Client: The target is the RNA polymerase sigma-32 factor-like protein from Ramlibacter tataouinensis: MVRDQDDIAIAFSLWEQARKELAEAENRLYDRRKANTDPKALDVLDAEIAVLRVRADRLLGQAIEALREQANKLSGGQRRPDRPGKKN

The starting nanobody, numbered sequentially, is: QVQLQESGGGLVQAGDSLRLSCTTSGSLSSILFVGWFRQAPGEEREFGASITDTGRTLYADSVKGRFTISRDNAKNTVYLQMNSLKAEDTAVYYCAAVRESYSGGSSLEFYWGQGTQVTVSS

Predicted structure:
């Protein structure tokens, strides 16, 4: 991978977009509950939020993996510890 | 620019608890994500736990139920409470943060702390 910073930025940007969509849906649910909206309409919003939450969590997991992979590359090309393991 | 400072590491016995802190030099309000990762000698760095700006948390299976991540916006600090520690939790623990920057347009910045050693003796 030649551009690990770009890969991480793309992954977190996708997550950031999904996070904003989820937050907007959660705000709509909060507002409608305070307005005593019909319970069936609230059920539809709850279902929508559940889908958005799963998507946001999946994208975050992918972004976390990208960050982990970059960190492991930066640690000296991997398999080059500065010291033996503690059991040495 | 943000600086991360981990603290709270040390030597403990199996079964003990320990709380790590990751303090940011700036407000957490622009920090979208803070994660704790750990790396044992000779192993790859692995994910432990994370918390977002909305408070959603995610845990690796190996620490779920034992570790709790939280944030205190007033102190610009993210905590990792580690309970029921085991020898396999011995590692250097790193915090990482993702910040939203508006310099020249919206962009993301990535920061790593220097790490704090946690050693759990059996």
């Amino acid at each position: 991978m030649v551009r690990d910073q770009d890969d991480i930025a793309i992954a977190f940007s996708l997550w950031e977009q999904a996070r904003k969509e989820l937050a907007e849906a959660e705000n709509r649910l909060y507002d409608r509950r305070k307005a005593n909206t019909d319970p069936k309409a609230l059920d539809v919003l709850d279902a929508e939020i559940a889908v958005l939450r799963v998507r946001a969590d999946r994208l975050l997991g992918q972004a976390i993996e990208a960050l982990r992979e970059q960190a492991n590359k930066l640690s000296g090309g991997q398999r080059r510890p500065d010291r033996p393991g503690k059991k040495n | 620019q943000v600086q991360l400072q981990e603290s709270g590491g040390g030597l403990v016995q199996a079964g003990d608890s320990l709380r790590l802190s990751c303090t940011t030099s700036g407000s957490l309000s622009s920090i979208l994500f803070v994660g704790w990762f750990r790396q044992a000698p000779g192993e790859e760095r692995e994910f432990g736990a994370s918390i977002t700006d909305t408070g959603r948390t995610l845990y690796a299976d190996s620490v779920k139920g034992r570790f709790t991540i939280s944030r205190d916006n007033a102190k610009n600090t993210v905590y990792l409470q580690m309970n029921s520690l085991k020898a396999e939790d011995t590692a250097v623990y790193y915090c990482a943060a993702v910040r939203e920057s508006y310099s020249g347009g919206s962009s993301l910045e990535f920061y790593w702390g220097q790490g704090t050693q946690v050693t759990v003796s059996s």

Consultant: All structures and binding effects here are computed predictions, not measurements.

Client: Binder Phe33, in CDR1, packs against target Phe12, Leu60 and Ile64. Does F33L retain, exceed or fall short of the starting binding?

Consultant: It is predicted to retain it. The binder shifts, and leucine loses target Phe12 but keeps Leu60 and Ile64, apparently enough hydrophobic contact here.

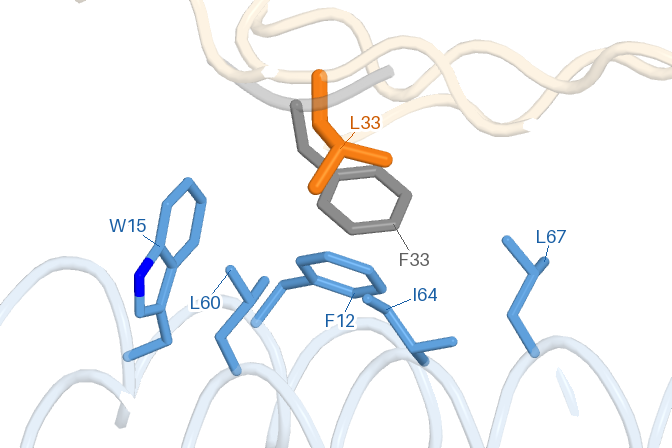
F33L near target Phe12, Leu60 and Ile64, with the old side chain gray, the new one orange and target residues blue. Each close-up shows one of several predicted models, with close polar atoms joined by dashes; some don't hold up in repeat predictions, and the text doesn't count them.

Client: CDR2's Arg56 forms a salt bridge with target Asp57 but lies against target Arg53. Does R56G leave the target bound more firmly?

Consultant: Yes, more firmly, by prediction, so it becomes the current lead. Glycine makes no lasting contact, and relieving the repulsion between arginines may outweigh the lost bridge. The binder resettles, its Phe33 reaching target Leu67 and its Trp112 hydrogen bonding to target Gln70.

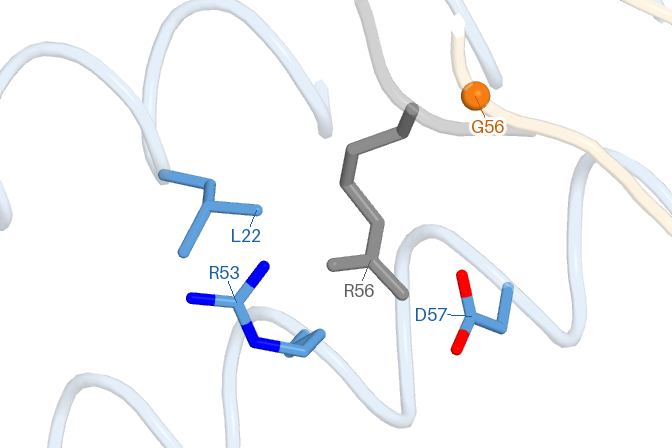
R56G near target Arg53 and Asp57.

Client: Binder Phe33 now touches target Phe12, Leu60, Ile64 and Leu67. Does F33L compromise binding on this background?

Consultant: Yes, severely, in the prediction. The pose moves, leucine keeps only target Leu60, and the bond to Gln70 disappears. The larger ring seems necessary to span this patch now, so a change tolerated earlier can be costly later.

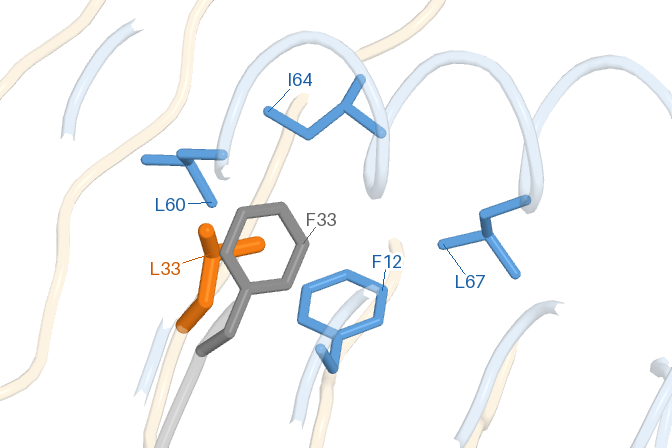
F33L with target Phe12, Leu60, Ile64 and Leu67.

Client: What would you expect from L32R, T52I, D53T and F110W? Binder Leu32 (CDR1) touches target Glu16, Thr52 and Asp53 (CDR2) meet target Trp15 and Arg19 respectively, and Phe110 (CDR3) contacts target Gln5, Ile8 and Ala9.

Consultant: Expect weaker binding. Arg32 pairs with target Glu16 but approaches Arg19, whose salt bridge Thr53 cannot keep. Ile52 holds target Trp15, while Trp110 trades Ala9 for Leu67 and Gly85. The poorer charge match around Arg19 may be responsible.

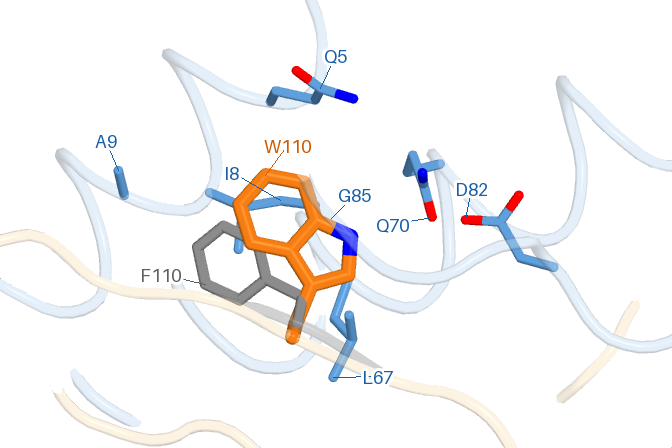
F110W with target Gln5, Ile8, Ala9, Leu67 and Gly85.

Client: In CDR3, Glu100 sits near target Glu16 and Leu108 touches target Phe12. If E100R and L108Y were the only differences, would binding stay the same?

Consultant: No, predicted binding increases, making this the current lead. In an adjusted pose, Arg100 turns repulsion into a salt bridge with target Glu16, despite nearby Arg19. Tyr108 covers target Ala9, Phe12, Ser13 and Glu16, and hydrogen bonds to that glutamate. Either change could be helping.

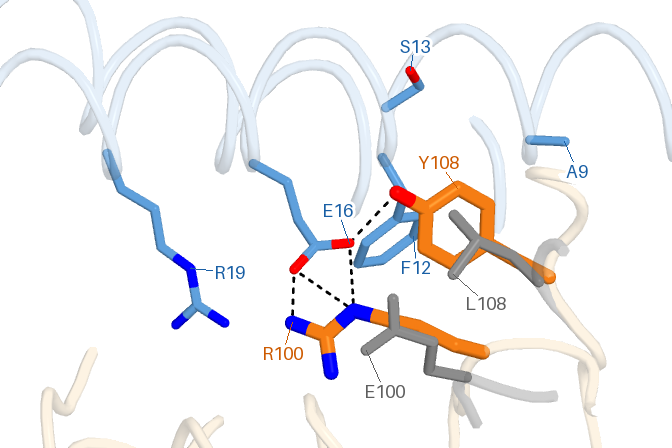
L108Y and E100R with target Ala9, Phe12, Ser13, Glu16 and Arg19.

Client: Binder Phe110 rests on target Ile8, Ala9 and Leu67. Does F110P retain, exceed or fall short of the current lead's binding?

Consultant: Computed binding is retained, and the lead stays. Proline touches only target Ile8, while a shift brings binder Leu32 onto target Phe12. The ring at 110 appears dispensable.

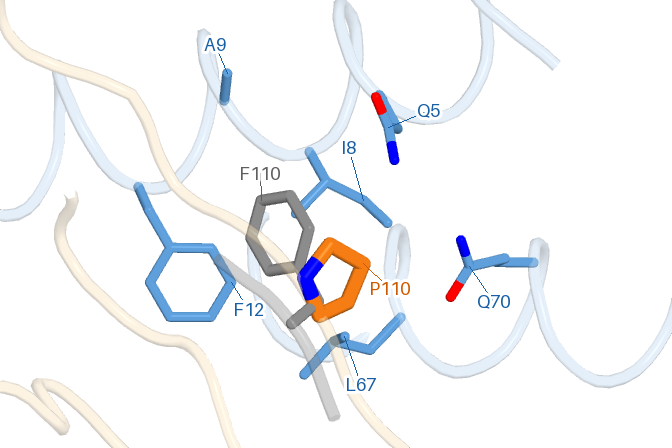
F110P near target Ile8, Ala9 and Leu67.

Client: Do F33L, T54A, V98I and R100G give a firmer hold? Binder Phe33 spans its hydrophobic patch, Thr54 (CDR2) grazes target Arg19, Val98 (CDR3) touches target Phe12, and Arg100 pairs with target Glu16.

Consultant: No, the predicted hold is looser. Ala54 changes little and Ile98 adds target Leu67, but the binder moves, Leu33 keeps only target Leu60, and Gly100 loses the bridge. Those losses plausibly dominate.

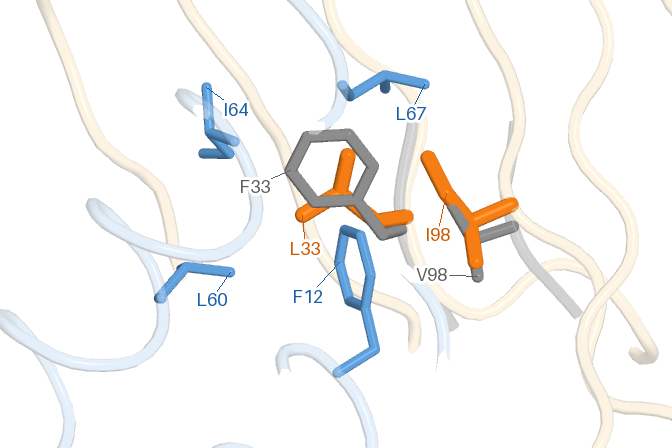
F33L and V98I with target Phe12, Leu60, Ile64 and Leu67.

Client: Do F33L, T52D, R100S and Y108H compromise binding? Binder Phe33 covers its patch, Thr52 touches target Trp15, and Arg100 and Tyr108 both engage target Glu16.

Consultant: Yes, the prediction is weaker. Asp52 gains a salt bridge to target Arg19, and His108 preserves most of tyrosine's contacts. That apparently cannot offset Leu33 again holding only target Leu60 and Ser100 merely brushing Glu16.

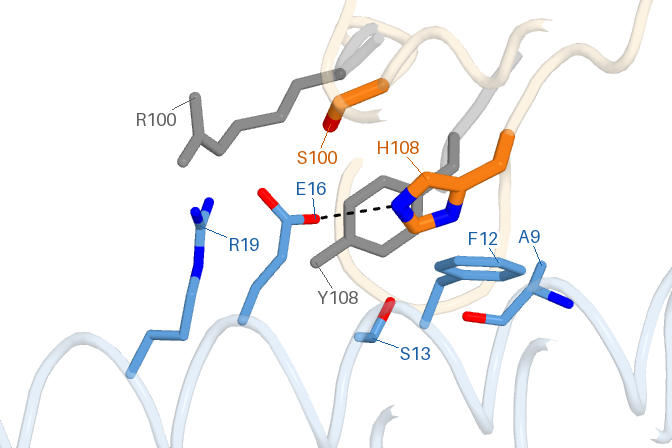
Y108H and R100S with target Ala9, Phe12, Ser13 and Glu16.

Client: What would you expect from F33P alone, replacing the ring against target Phe12, Leu60, Ile64 and Leu67?

Consultant: Expect weaker binding. Proline meets target Phe12 and Trp15 in a shifted pose, and is probably too short to reach the other three.

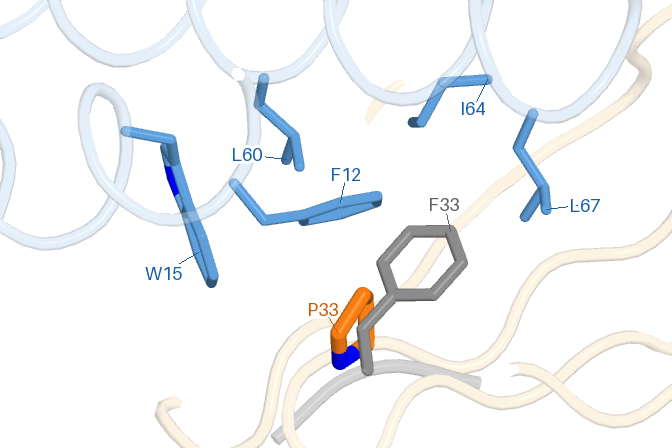
F33P with target Phe12, Trp15, Leu60, Ile64 and Leu67.

Client: With L32F, D53L, V98F and Y108E, would binding stay the same? Binder Leu32 touches target Trp15 and Glu16, Asp53 pairs with target Arg19, Val98 meets target Phe12, and Tyr108 covers target Ala9, Phe12, Ser13 and Glu16.

Consultant: No, predicted binding falls sharply. Phe32 keeps target Glu16 and Phe98 keeps Phe12, but Leu53 loses the bridge and Glu108 only skims target Gln5. An acid probably suits tyrosine's place beside Glu16 poorly.

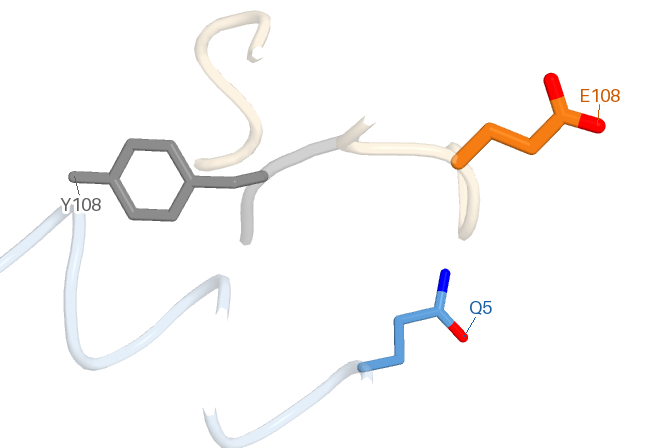
Y108E near target Gln5, with the old binder laid onto the new pose.

Client: Do L32I, L58R, Y102R and F110P retain, exceed or fall short of the lead's binding? Binder Leu32 touches target Trp15 and Glu16, Leu58 (CDR2) grazes target Ile64, Tyr102 (CDR3) has no stable contact, and Phe110 meets target Ile8, Ala9 and Leu67.

Consultant: They are predicted to exceed it, and all four enter the current lead. As the pose shifts, Arg58 forms a salt bridge and a backbone hydrogen bond with target Asp57. Ile32 keeps target Glu16, Pro110 keeps Ile8, and Arg102 stays unengaged. The new bridge may help, but its contribution isn't isolated.

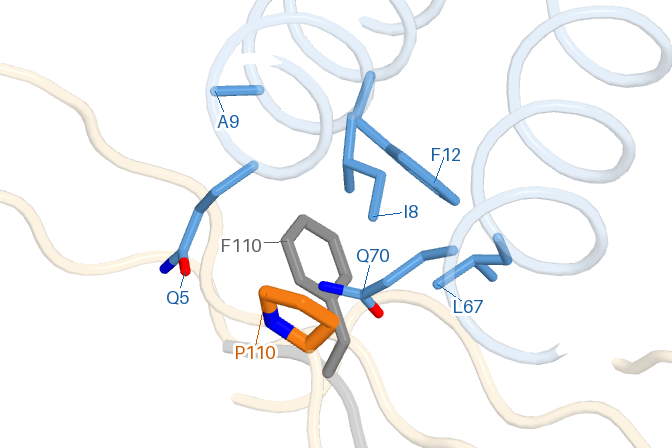
F110P with target Ile8, Ala9 and Leu67.

Client: Binder Arg58 and Arg100 pair with target Asp57 and Glu16 respectively. Do R58N and R100K tighten the hold?

Consultant: No, it is modelled as about equally firm, so the lead stands. Asn58 loses its bridge, while Lys100 keeps target Glu16 without crowding Arg19. The effects may cancel, or the Asp57 bridge may matter little.

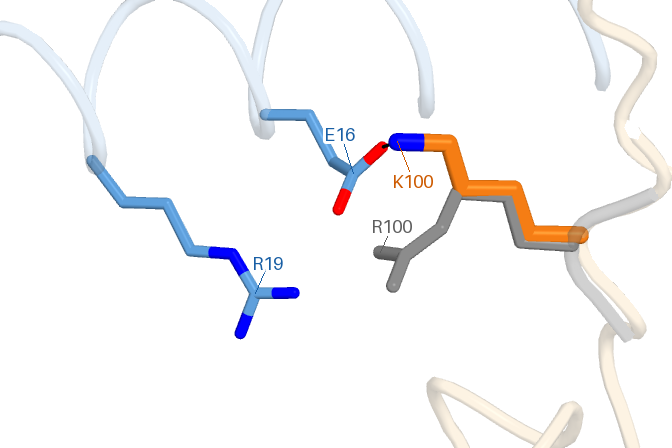
R100K with target Glu16 and Arg19.

Client: In CDR2, Ser50 brushes target Ile64 and Asp53 pairs with target Arg19. Do S50R and D53G compromise binding?

Consultant: Yes, predicted binding suffers greatly. Arg50 lies against target Leu60, Gly53 loses the bridge, and Arg58 loses its backbone bond to target Asp57. Placing a charge on hydrophobic surface likely compounds those losses.

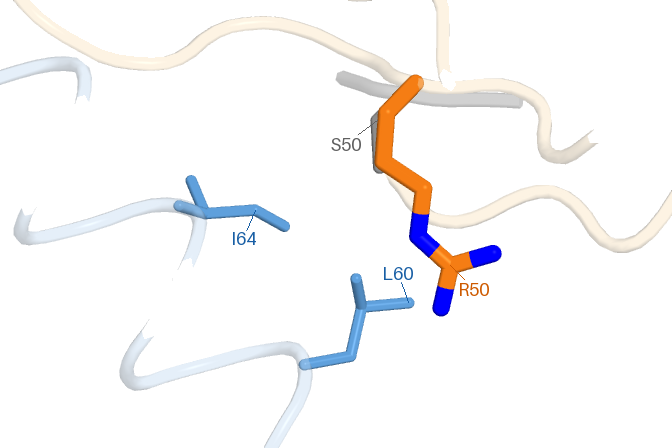
S50R with target Leu60 and Ile64.

Client: What would you expect from I32E, F33L, D53N and P110F? Binder Ile32 touches target Glu16, Phe33 spans its patch, Asp53 pairs with target Arg19, and Pro110 meets target Ile8.

Consultant: Expect weaker binding. Phe110 adds target Phe12 and Leu67, but Leu33 loses both. Glu32 makes only glancing contacts, and Asn53 offers target Arg19 just a hydrogen bond. The extra packing at 110 seems insufficient compensation.

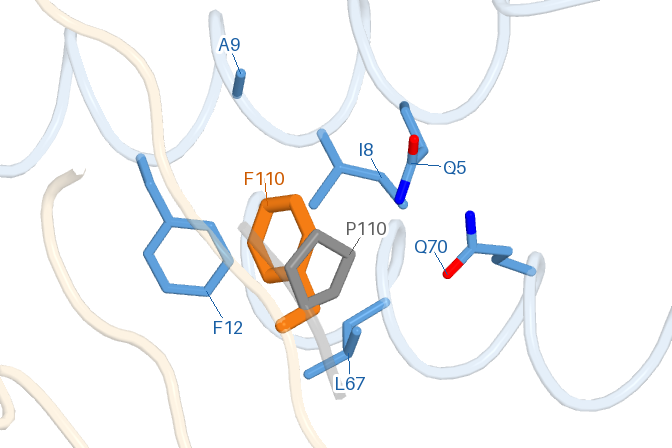
P110F with target Ile8, Phe12 and Leu67.

Client: Would binding stay the same with I32E, F33I, Y108Q and P110T? Binder Ile32 and Tyr108 both contact target Glu16, Phe33 covers its patch, and Pro110 touches target Ile8.

Consultant: No, computed binding drops steeply. Gln108 and Thr110 hydrogen bond to target Gln5, but Ile33 loses Leu60 and Leu67, and Glu32 sits near Glu16. Repulsion and the loss of two aromatic rings probably outweigh the new bonds.

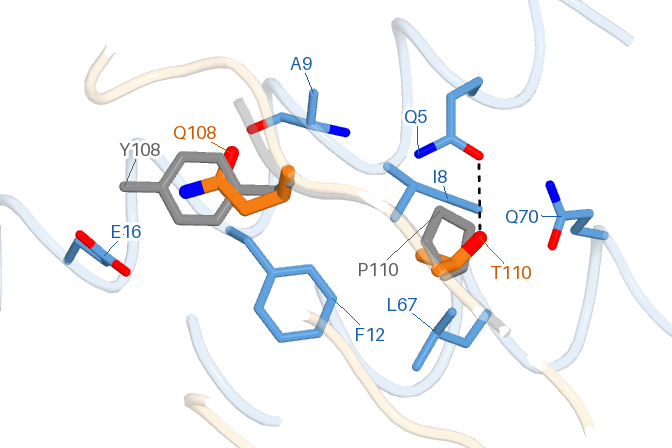
Y108Q and P110T with target Gln5, Ile8, Phe12 and Leu67.

Client: Do I32V, F33I, V98K and Y108K retain, exceed or fall short of the lead's binding? Binder Ile32 touches target Glu16, while Phe33, Val98 and Tyr108 surround target Phe12.

Consultant: They fall short in the prediction. Val32 moves to target Trp15, Ile33 and Lys98 both lose Leu67, and Lys108 disengages. Binder Ser101 bonds to target Glu16, but Arg100's bridge breaks. Thinner packing is a likely cause.

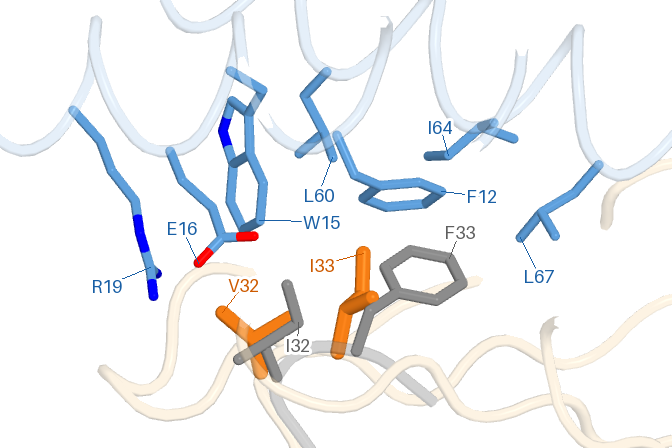
F33I and I32V with target Phe12, Trp15, Glu16 and Ile64.

Client: Do I32P, D53N, T54Y and Y108K bind the target more firmly? Binder Ile32 and Tyr108 contact target Glu16, Asp53 pairs with target Arg19, and Thr54 grazes that arginine.

Consultant: No, less firmly, as modelled. Pro32 and Tyr54 gain target Trp15, and Tyr54 also rests on Arg19. However, Asn53 disengages and Lys108 reaches only target Ala9, which probably costs more.

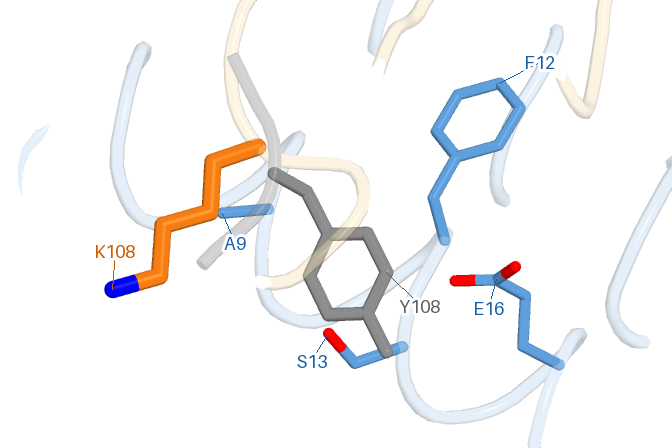
Y108K with target Ala9, Phe12, Ser13 and Glu16.

Client: Do D53L, R58V, Y108W and P110T compromise binding? Binder Asp53 and Arg58 pair with target Arg19 and Asp57, Tyr108 bonds to target Glu16, and Pro110 touches target Ile8.

Consultant: Yes, predicted binding weakens. Trp108 preserves tyrosine's packing but bonds to target Ser13 instead, while Val58 meets Ile64 and Thr110 meets Leu67. Both CDR2 salt bridges vanish, a plausible explanation.

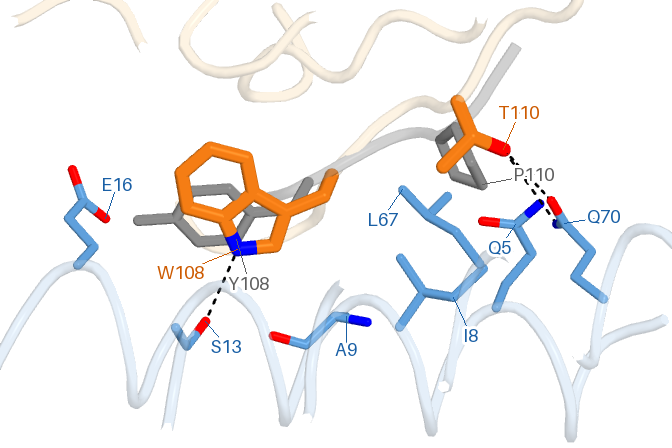
Y108W and P110T with target Ile8, Ser13, Glu16 and Leu67.

Client: What would you expect from I32N, V98A, R100H and Y108D? Binder Ile32, Arg100 and Tyr108 all contact target Glu16, and Val98 touches target Phe12 and Leu67.

Consultant: Expect weaker binding. Asn32 hydrogen bonds to target Glu16, but His100 hardly reaches it, Ala98 loses Leu67, and Asp108 only brushes Gln5. One new bond seems unable to replace the salt bridge and the tyrosine.

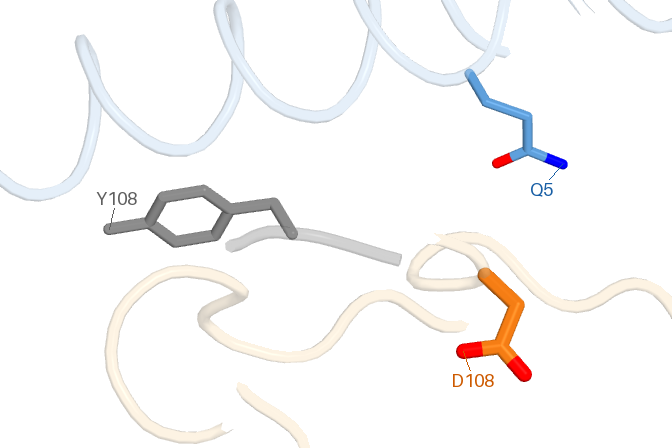
Y108D near target Gln5, with the old binder laid onto the new pose.

Client: Which design is best overall?

Consultant: The one carrying L32I, R56G, L58R, E100R, Y102R, L108Y and F110P. It is predicted to bind far better than the start, with a confidently modelled interface: QVQLQESGGGLVQAGDSLRLSCTTSGSLSSIIFVGWFRQAPGEEREFGASITDTGGTRYADSVKGRFTISRDNAKNTVYLQMNSLKAEDTAVYYCAAVRRSRSGGSSYEPYWGQGTQVTVSS

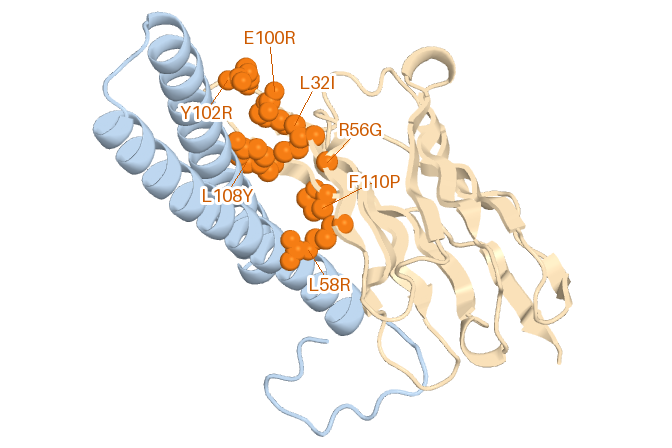
The whole final complex, with the target pale blue, the binder pale orange and changed side chains as orange spheres.

Client: What does this target want from a binder?

Consultant: The predictions favor hydrophobic coverage of target Phe12, Leu60, Ile64 and Leu67, centered on binder Phe33 and supported by Val98 and framework Phe37, Phe47 and Trp112. Framework Glu44, never varied, pairs with target Arg68 and Arg79.

They also favor tyrosine at binder 108, a positive residue at 100 facing target Glu16, and aspartate at 53 facing target Arg19, although those preferences come from combined changes. Arginine at 58 complements target Asp57 but may be optional, and 110 tolerates proline.

The predictions argue against shrinking Phe33 in this pose, placing acids near target Glu16 or arginine beside target Arg53, and probably against putting charge on the hydrophobic patch.